Nanobody variants against NrdR

The target is the transcriptional repressor NrdR from Geobacter sulfurreducens.

Target sequence: MKCPFCGQLDSKVVDSRPDKGGAAIRRRRECESCGKRFTTHERIEEVLPLVLKKDGRREPFDRLKLIAGIQKACEKRQVSRETIERLVDRLEARLPELGEKEVPSTTIGEWVMTELHDIDEVAYVRFASVYRSFKDVNEFMSELQDLLKK

Starting nanobody, numbered sequentially along the chain: EVQLVESGGGLVQPGGSLRLSCAASGFLLGSIYAIGWVRRAPGKGEELVARITTLSGGTSYADSVKGRFTISADISKNTAYLQMNSLRVEDTAVYYCARLRPFPTSIGFYPDYWGQGTLVTVSS

In silico complex, binder last:
Amino acid sequence: MKCPFCGQLDSKVVDSRPDKGGAAIRRRRECESCGKRFTTHERIEEVLPLVLKKDGRREPFDRLKLIAGIQKACEKRQVSRETIERLVDRLEARLPELGEKEVPSTTIGEWVMTELHDIDEVAYVRFASVYRSFKDVNEFMSELQDLLKK
Amino acid sequence: EVQLVESGGGLVQPGGSLRLSCAASGFLLGSIYAIGWVRRAPGKGEELVARITTLSGGTSYADSVKGRFTISADISKNTAYLQMNSLRVEDTAVYYCARLRPFPTSIGFYPDYWGQGTLVTVSS
């Protein structure tokens, strides 16, 4: 572990404890070269697929943005933040298992709608409305064409 | 190629039980939103009797089968199941496994692909 103060690699762990959720181990390290202490967080490395936008751009999966969108749909509903975070946790865990390097943003939206259907039908309708309003005219027309083919 | 293959249908007496299986091939069950069972009885339309979401395992049942039928899915075996207990003559139908998607404009799910079906006959 490179010391953030002197750049040397020699350090020892002087304390370790899991964080509150158990998903990471918080470690206090001491540089053996300069003696200064710093904190690291060790977690399992996950390889998430990129999110493919309709304009062809590829973006990393943004957990916080997704949580915020779901929270807006759940305003004044009896849906806890914990419920929303668990939904996103399940989706984040599933994405690597699909074996694809990319996932369309519309697929993520439909996963969220599928889960909201059983959680709160009002939140489902609100999320679907926000999902639709984020799309430009070309995206909206493409969705209509897909629906008519069915 | 993408396939859903139903099995486990047959003749059973009223009050009996059957377990239907739906083996998916050409895609992973974990890659679809939901899977369900649609039945078609003679002279009747289609009825979505049960569905399960693949991410959280959330289930929903038609009123006609609540308490008697149980849907499940085993993602690792790429297979969905319908346990049918306390069968009645009116449960006689062809049962289809269906891949389901949420409606983008209303509440609900619709089938976008289904199998060939398996016949269930409940007769004394």
């Amino acid at each position: 572990m490179k010391c953030p103060f002197c750049g040397q690699l020699d350090s020892k762990v002087v304390d370790s404890r899991p964080d509150k959720g158990g998903a990471a181990i918080r470690r206090r390290r001491e540089c053996e070269s300069c003696g200064k202490r710093f904190t690291t967080h060790e977690r399992i490395e996950e390889v998430l697929p990129l999110v493919l936008k309709k304009d062809g751009r590829r973006e990393p999966f943004d957990r916080l943005k997704l949580i915020a969108g779901i929270q807006k749909a759940c305003e004044k509903r009896q849906v806890s933040r914990e419920t929303i975070e668990r939904l996103v946790d399940r989706l984040e865990a599933r994405l690597p298992e699909l074996g694809e390097k990319e996932v369309p943003s519309t697929t993520i939206g439909e996963w969220v709608m599928t889960e909201l259907h059983d959680i709160d039908e009002v939140a489902y309708v609100r999320f679907a409305s926000v999902y639709r309003s984020f799309k430009d005219v070309n995206e909206f027309m493409s969705e209509l064409q897909d629906l008519l083919k069915k | 190629e993408v396939q859903l293959v139903e099995s486990g249908g047959g003749l059973v007496q009223p009050g009996g039980s059957l377990r239907l299986s739906c083996a998916a091939s050409g895609f992973l069950l974990g890659s679809i939103y939901a899977i369900g069972w649609v039945r078609r009885a003679p002279g009747k339309g289609e009825e979505l009797v049960a569905r399960i979401t693949t991410l959280s395992g959330g289930t929903s049942y038609a009123d006609s089968v609540k308490g008697r039928f149980t849907i499940s899915a085993d993602i690792s075996k790429n297979t969905a199941y319908l346990q049918m207990n306390s069968l009645r003559v009116e449960d006689t139908a062809v049962y289809y496994c269906a891949r389901l998607r949420p409606f983008p404009t209303s509440i609900g799910f619709y089938p976008d692909y289904w199998g060939q079906g398996t016949l269930v006959t409940v007769s004394s």

Every structure and binding effect described here is computed, not measured.

1. The candidate containing Gly30Leu + Tyr33Pro is predicted to bind more tightly than the starting nanobody. In CDR1, Leu30 keeps glycine's backbone hydrogen bond to target Arg94 and adds packing against Arg94, Glu97 and Leu98. Pro33 still meets target Trp111 and Thr114 but gives up Thr107 and Glu110. The new packing plausibly outweighs that loss, and this becomes the working design.

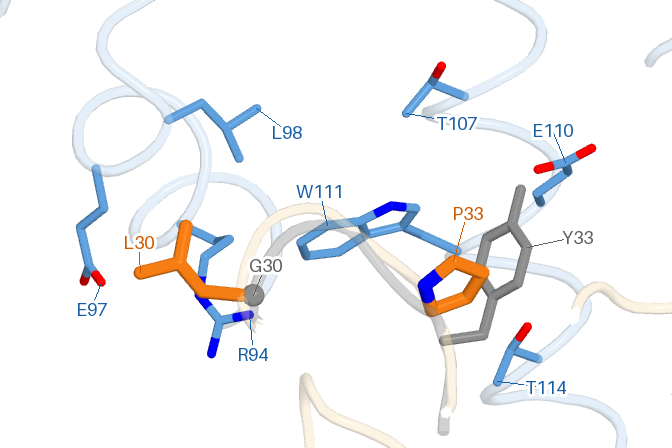
Gly30Leu + Tyr33Pro near target Arg94, Glu97 and Trp111, with old side chains gray, new ones orange and target residues blue. Throughout, dashed lines are the polar contacts of just the one model drawn; the text goes by what most predictions agree on, which may be fewer bonds.

2. Predicted affinity following Pro33Tyr + Phe103Arg rises above that of the working design. Tyr33 recovers its packing on target Thr107 and Glu110 and its hydrogen bond to Glu110. In CDR3, Arg103 makes the same backbone hydrogen bond to target Tyr124 as phenylalanine. This comparison cannot divide the credit, and both swaps carry forward.

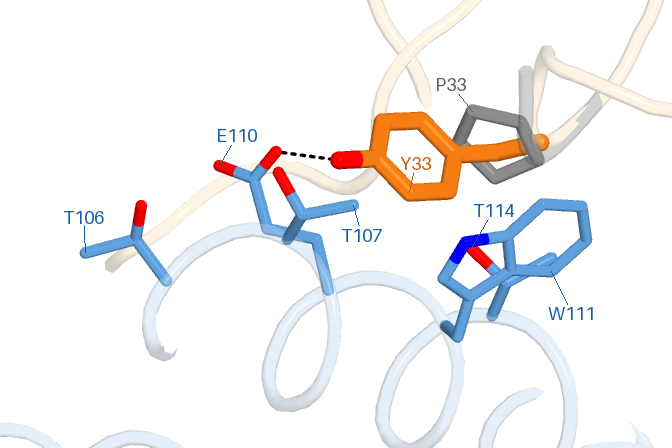
Pro33Tyr beside target Thr107, Glu110, Trp111 and Thr114.

3. The swap here is Thr53Trp, and the result is modelled as a far looser binder. Thr53, in CDR2, rests against target Thr114, whereas with tryptophan the nanobody cannot be placed reliably. Probably there is too little room against this helix for an indole ring. Thr53 stays.

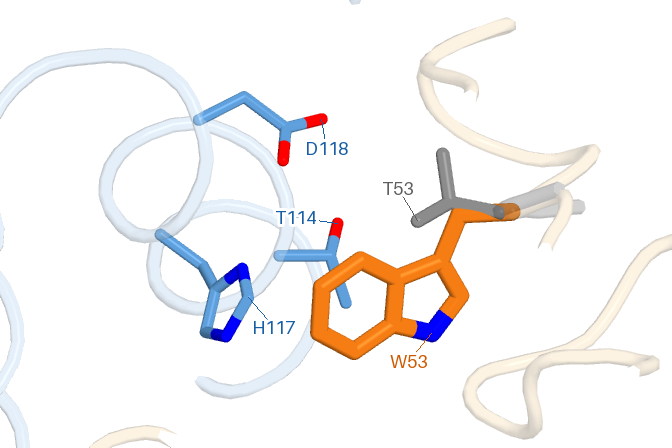
Thr53Trp near target Thr114, His117 and Asp118, with the old binder laid onto the new pose.

4. The candidate containing Pro102Asn is predicted to bind far more loosely. Pro102 nestles against target Glu110, Met113 and Tyr124, and the asparagine version yields no trustworthy pose. Proline likely supplies both a compact nonpolar surface and a restraint on CDR3 that a flexible polar residue cannot, so it is retained.

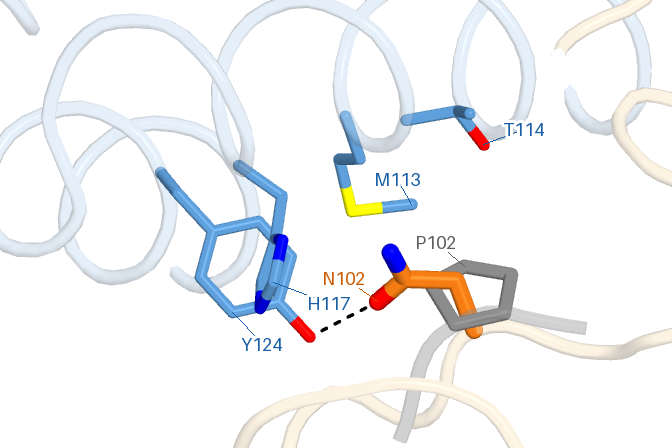
Pro102Asn near target Met113 and Tyr124, with the old binder superposed on the new pose.

5. Computed affinity following Ser31Phe + Tyr33His falls sharply. Ser31 only grazes target Leu98 and Trp111, while Phe31 packs against Leu98. His33 trades tyrosine's hydrogen bond to target Glu110 for one to the Thr107 backbone. Binder Leu30 also loses its hold on target Glu97 and Leu98, so Phe31 may be displacing its neighbour, although neither swap is tested alone. Both are dropped.

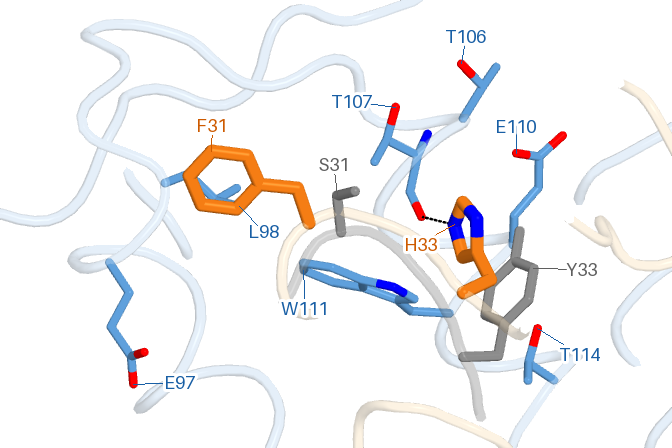
Ser31Phe + Tyr33His beside target Leu98, Thr107, Glu110 and Trp111.

6. With Tyr33Pro + Pro104Val, the result is expected to be about as tight a binder as the working design. Pro33 again gives up target Thr107 and Glu110. Where Pro104 only skims the surface, Val104 packs on target Met113, Tyr131 and Glu143 and makes backbone hydrogen bonds to Arg132 and Glu143. However, binder Arg101 and Arg103 now approach the like charges of target Lys135 and Lys150. Gains and losses may cancel, and neither swap is kept.

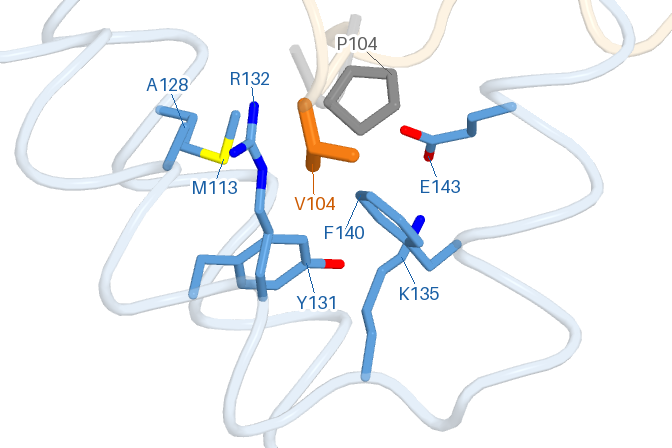
Pro104Val near target Met113, Tyr131, Arg132 and Glu143, with the old binder laid onto the new pose.

7. The candidate containing Thr54Glu + Leu55Val is predicted to bind far more loosely. Glu54 replaces a backbone hydrogen bond to target Arg94 with packing and a salt bridge. The shorter Val55 keeps target Arg90 and Glu115 but lacks leucine's reach to Leu91, Arg94 and Trp111. The pose shifts, and binder Leu30 loses its grip on target Arg94. The salt bridge apparently cannot pay for this rearrangement, and the pair is discarded.

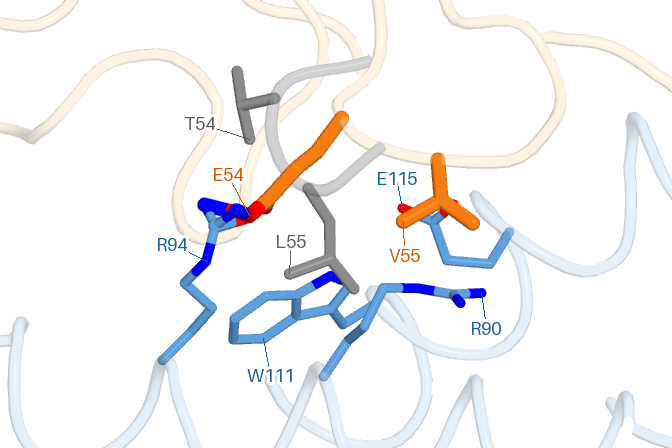
Thr54Glu + Leu55Val near target Arg90, Arg94, Trp111 and Glu115, with the old binder superposed on the new pose.

8. Modelled affinity following Gly108Arg drops steeply. Gly108 makes a backbone hydrogen bond to target Tyr124, whereas Arg108 merely brushes His117. CDR3 picks up other contacts, but binder Tyr33, Ser56 and Pro102 all lose some packing. Glycine probably permits a loop shape that a long side chain disrupts, and it stays.

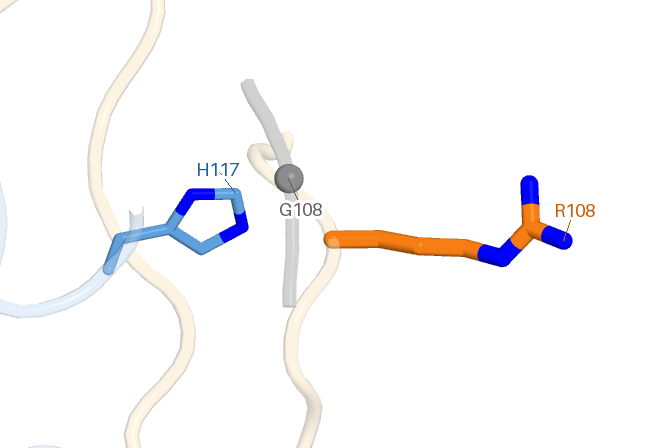
Gly108Arg beside target His117.

9. The swap under evaluation is Leu30Lys, which gives a slightly tighter predicted binder. Lysine keeps the backbone hydrogen bond to target Arg94 and the packing on Arg94 and Glu97, while exchanging contact with Leu98 for a salt bridge to Glu97. An aliphatic stem with a positive tip seems to suit this spot a little better. Lys30 joins the working design.

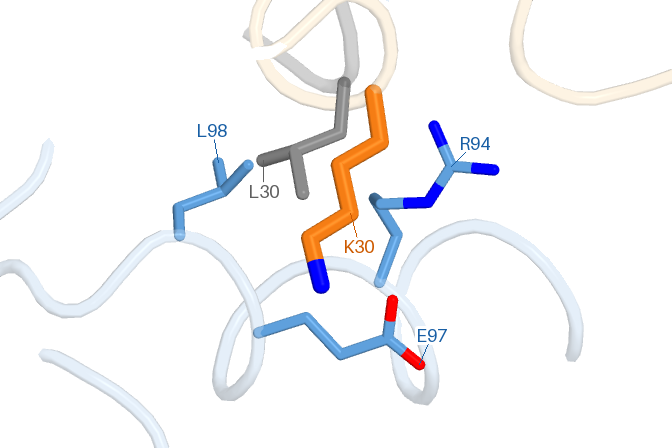
Leu30Lys beside target Arg94, Glu97 and Leu98.

10. The candidate containing Lys30Val + Ser106Arg binds with essentially unchanged predicted tightness. Val30 holds on to target Arg94 but loses Glu97, salt bridge included. Arg106 turns serine's marginal contact with target Tyr124 into a backbone hydrogen bond. Either the changes offset each other or neither matters much, and the working design stands.

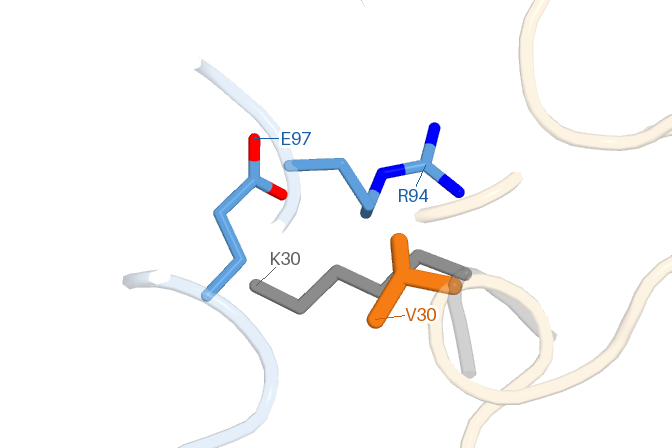
Lys30Val beside target Arg94 and Glu97.

11. Predicted affinity following Thr53Tyr + Thr59His decreases greatly. In the working design Thr53 lies against target Thr114 and Thr59 hardly reaches target Asp118, but the new complex is too uncertain for its contacts to be read. Given the tryptophan result, another large ring at position 53 is the likelier cause. Neither swap is kept.

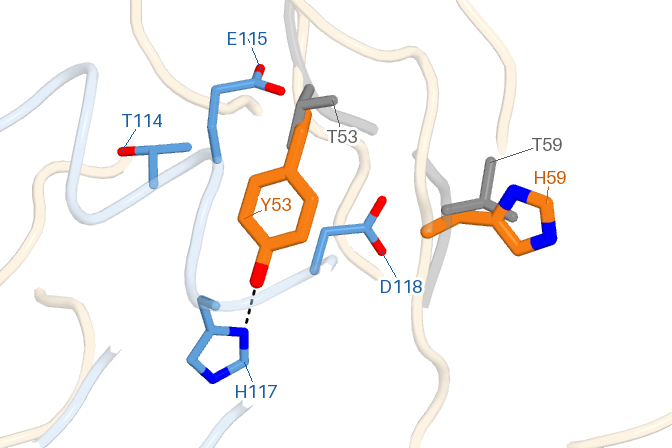
Thr53Tyr + Thr59His near target Thr114, Glu115, His117 and Asp118.

12. With Thr59His + Arg101His, the result is modelled as about as tight a binder as the working design. His59, like threonine, scarcely meets target Asp118, and its apparent harmlessness points again to Tyr53 in the previous candidate. His101 replaces arginine's salt bridge to target Glu110 with a hydrogen bond and packing, suggesting that a polar partner can suffice there. The working design is unchanged.

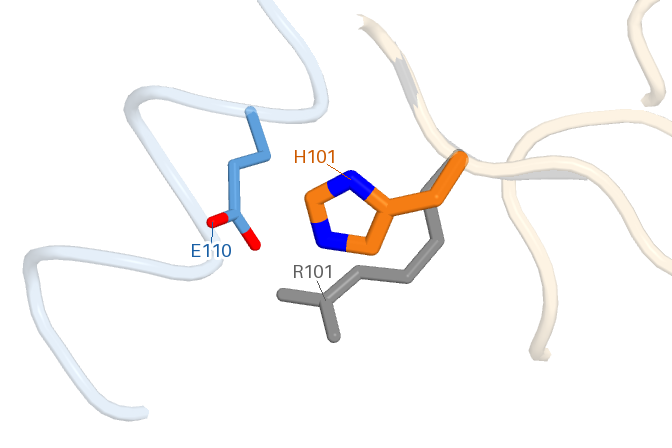
Arg101His beside target Glu110.

13. The candidate containing Pro104Gly is expected to bind about as tightly as the working design. Proline and glycine alike make only glancing contact with target Met113, Ala128 and Glu143. Unlike binder Pro102, this proline seems dispensable for both packing and loop shape. With nothing gained, it stays.

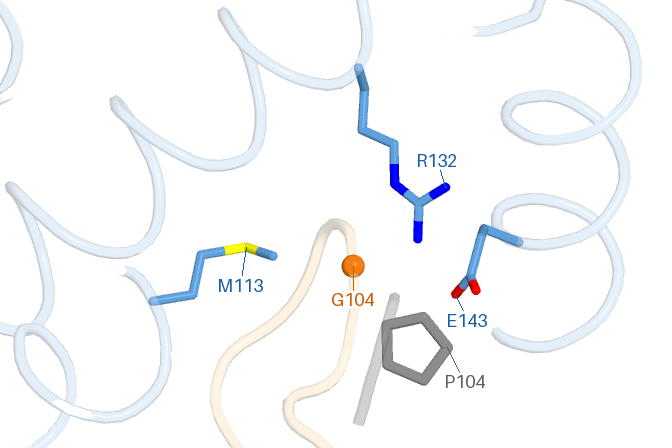
Pro104Gly near target Met113, Arg132 and Glu143.

14. Computed affinity following Thr105Ser + Ile107Gly decreases. Thr105 is barely engaged, whereas Ser105 hydrogen bonds to target Tyr124 and Asp146 and packs on Glu143 and Asp146. Gly107, however, forfeits isoleucine's packing against target Glu121 and Val125, and binder Pro102 comes away from target Tyr124. The added polar contacts apparently do not replace the lost nonpolar ones, and both swaps are set aside.

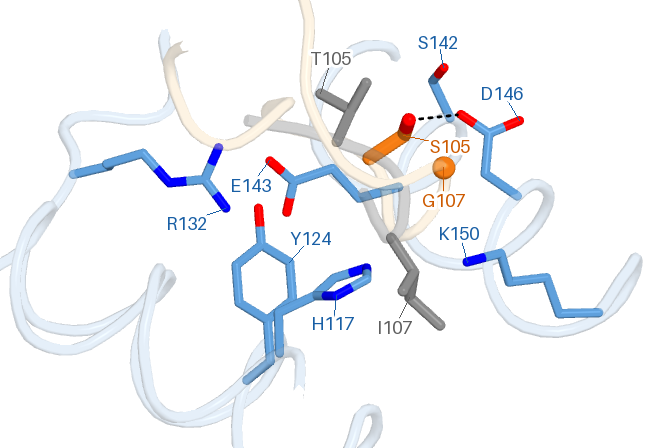
Thr105Ser + Ile107Gly near target His117, Tyr124, Glu143 and Asp146.

15. Here Tyr33Pro is evaluated alone, and the resulting binder roughly matches the working design in predicted tightness. Proline keeps the packing on target Trp111 and Thr114, so tyrosine's extra contacts with Thr107 and Glu110 seem to add little. By inference, the gains in candidates 1 and 2 owe more to Gly30Leu and Phe103Arg, though the contacts do not explain an advantage for Arg103. Tyr33 remains.

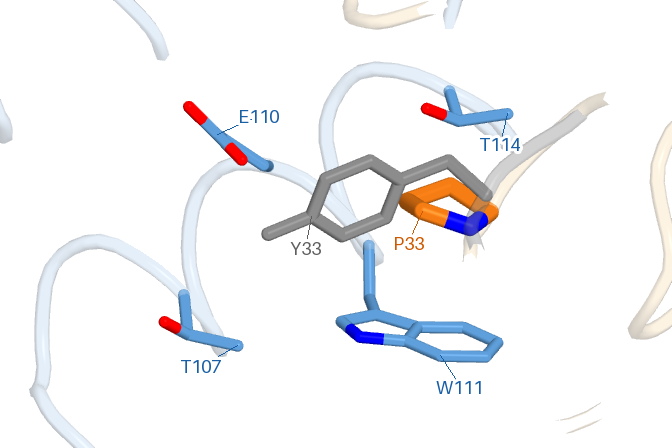
Tyr33Pro beside target Thr107, Glu110, Trp111 and Thr114.

16. The candidate containing Lys30Ala is predicted to bind with much the same tightness. Alanine loses the salt bridge and packing with target Glu97 but still packs on Arg94 and keeps the backbone hydrogen bond to it. The salt bridge therefore looks minor, and the packing on Arg94 shared by leucine, lysine, valine and alanine may matter more. Lys30 is retained.

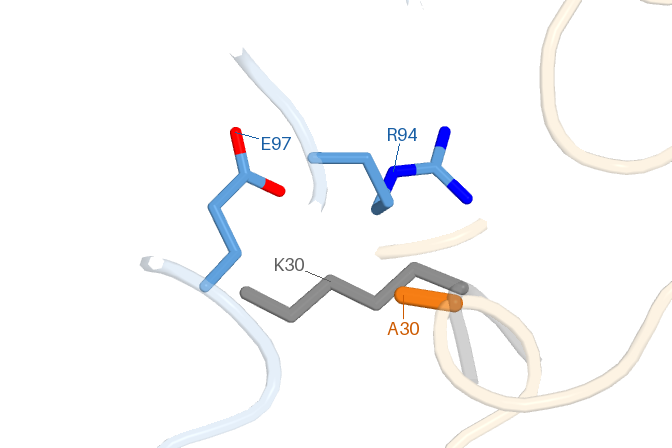
Lys30Ala beside target Arg94 and Glu97.

17. Modelled affinity following Lys30Asp + Arg51Trp falls a long way. Asp30 forms a salt bridge with target Arg94 but puts a negative charge beside Glu97, lysine's former partner. In CDR2, Trp51 leans on target His117 without arginine's hydrogen bond to it or salt bridge to Asp118. Either change could spoil the match to these acidic residues, and neither is adopted.

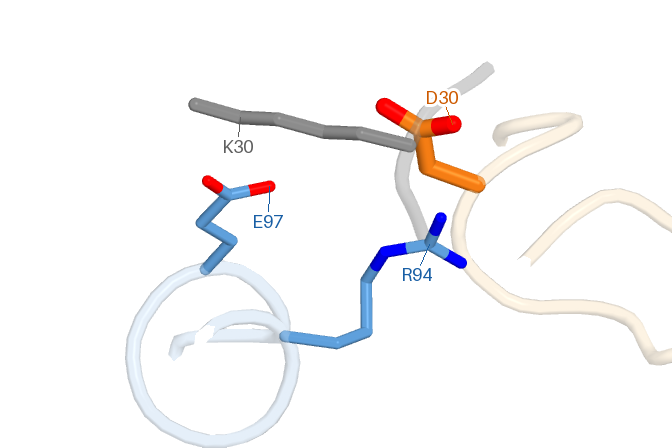
Lys30Asp beside target Arg94 and Glu97.

18. The swap here is Arg103Pro, and the result is predicted to be a far looser binder. Arg103, like phenylalanine before it, hydrogen bonds through its backbone to target Tyr124, while proline leaves no dependable pose. Proline lacks an amide hydrogen and restricts the backbone, either of which could undo that arrangement. Arg103 stays.

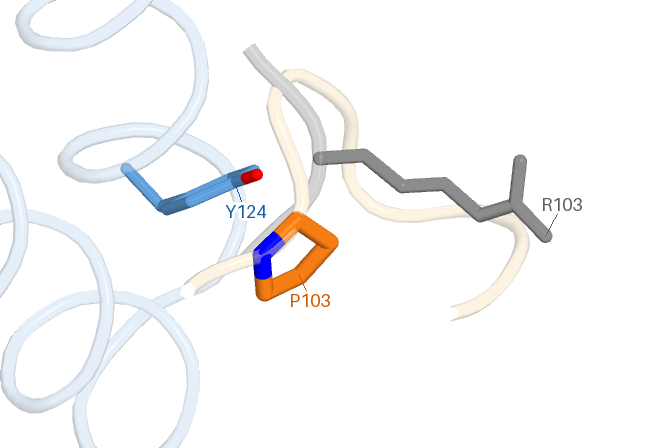
Arg103Pro beside target Tyr124.

The best design overall is candidate 9, which differs from the start by Gly30Lys + Phe103Arg. It is predicted to bind far more tightly than the starting nanobody, with a confidently modelled interface.

Final sequence: EVQLVESGGGLVQPGGSLRLSCAASGFLLKSIYAIGWVRRAPGKGEELVARITTLSGGTSYADSVKGRFTISADISKNTAYLQMNSLRVEDTAVYYCARLRPRPTSIGFYPDYWGQGTLVTVSS

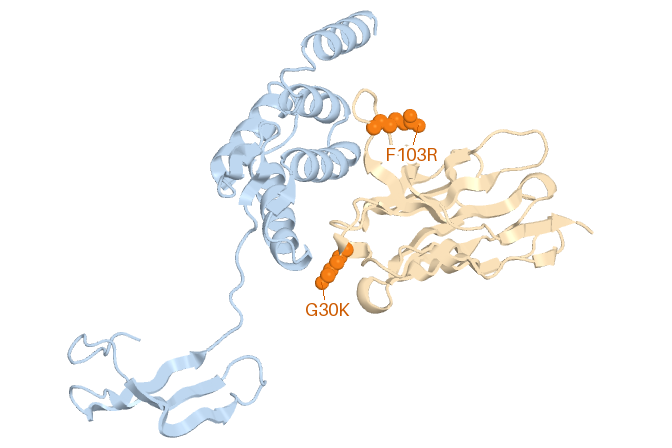
The whole final complex, with the target pale blue, the binder pale orange and the side chains from Gly30Lys + Phe103Arg as orange spheres.

The predictions favor a binder that covers the target's helical surface from Arg90 to Val125. In CDR1, they favor a side chain at position 30 that packs on target Arg94, with lysine slightly ahead of leucine and alanine about as good as lysine. Position 33 can be tyrosine or proline, lying against target Trp111 and Thr114. In CDR2, they favor a small residue such as threonine at 53. They also appear to favor Leu55 reaching target Leu91 and Trp111 and Arg51 pairing with target Asp118, though that evidence comes from paired swaps.

In CDR3, the predictions favor Pro102 against target Met113 and Tyr124, Arg103 and Gly108 with their backbones bonded to Tyr124, and probably a hydrophobic side chain at 107. A polar partner for target Glu110 suits binder position 101, while 59, 104 and 106 look more forgiving. The swaps to avoid are large aromatics at 53, asparagine at 102, proline at 103 and arginine at 108 and, less certainly, an acid at 30 or a bulky ring at 31. New contacts at the edge of the interface bring no predicted gain when they come at the expense of this central packing.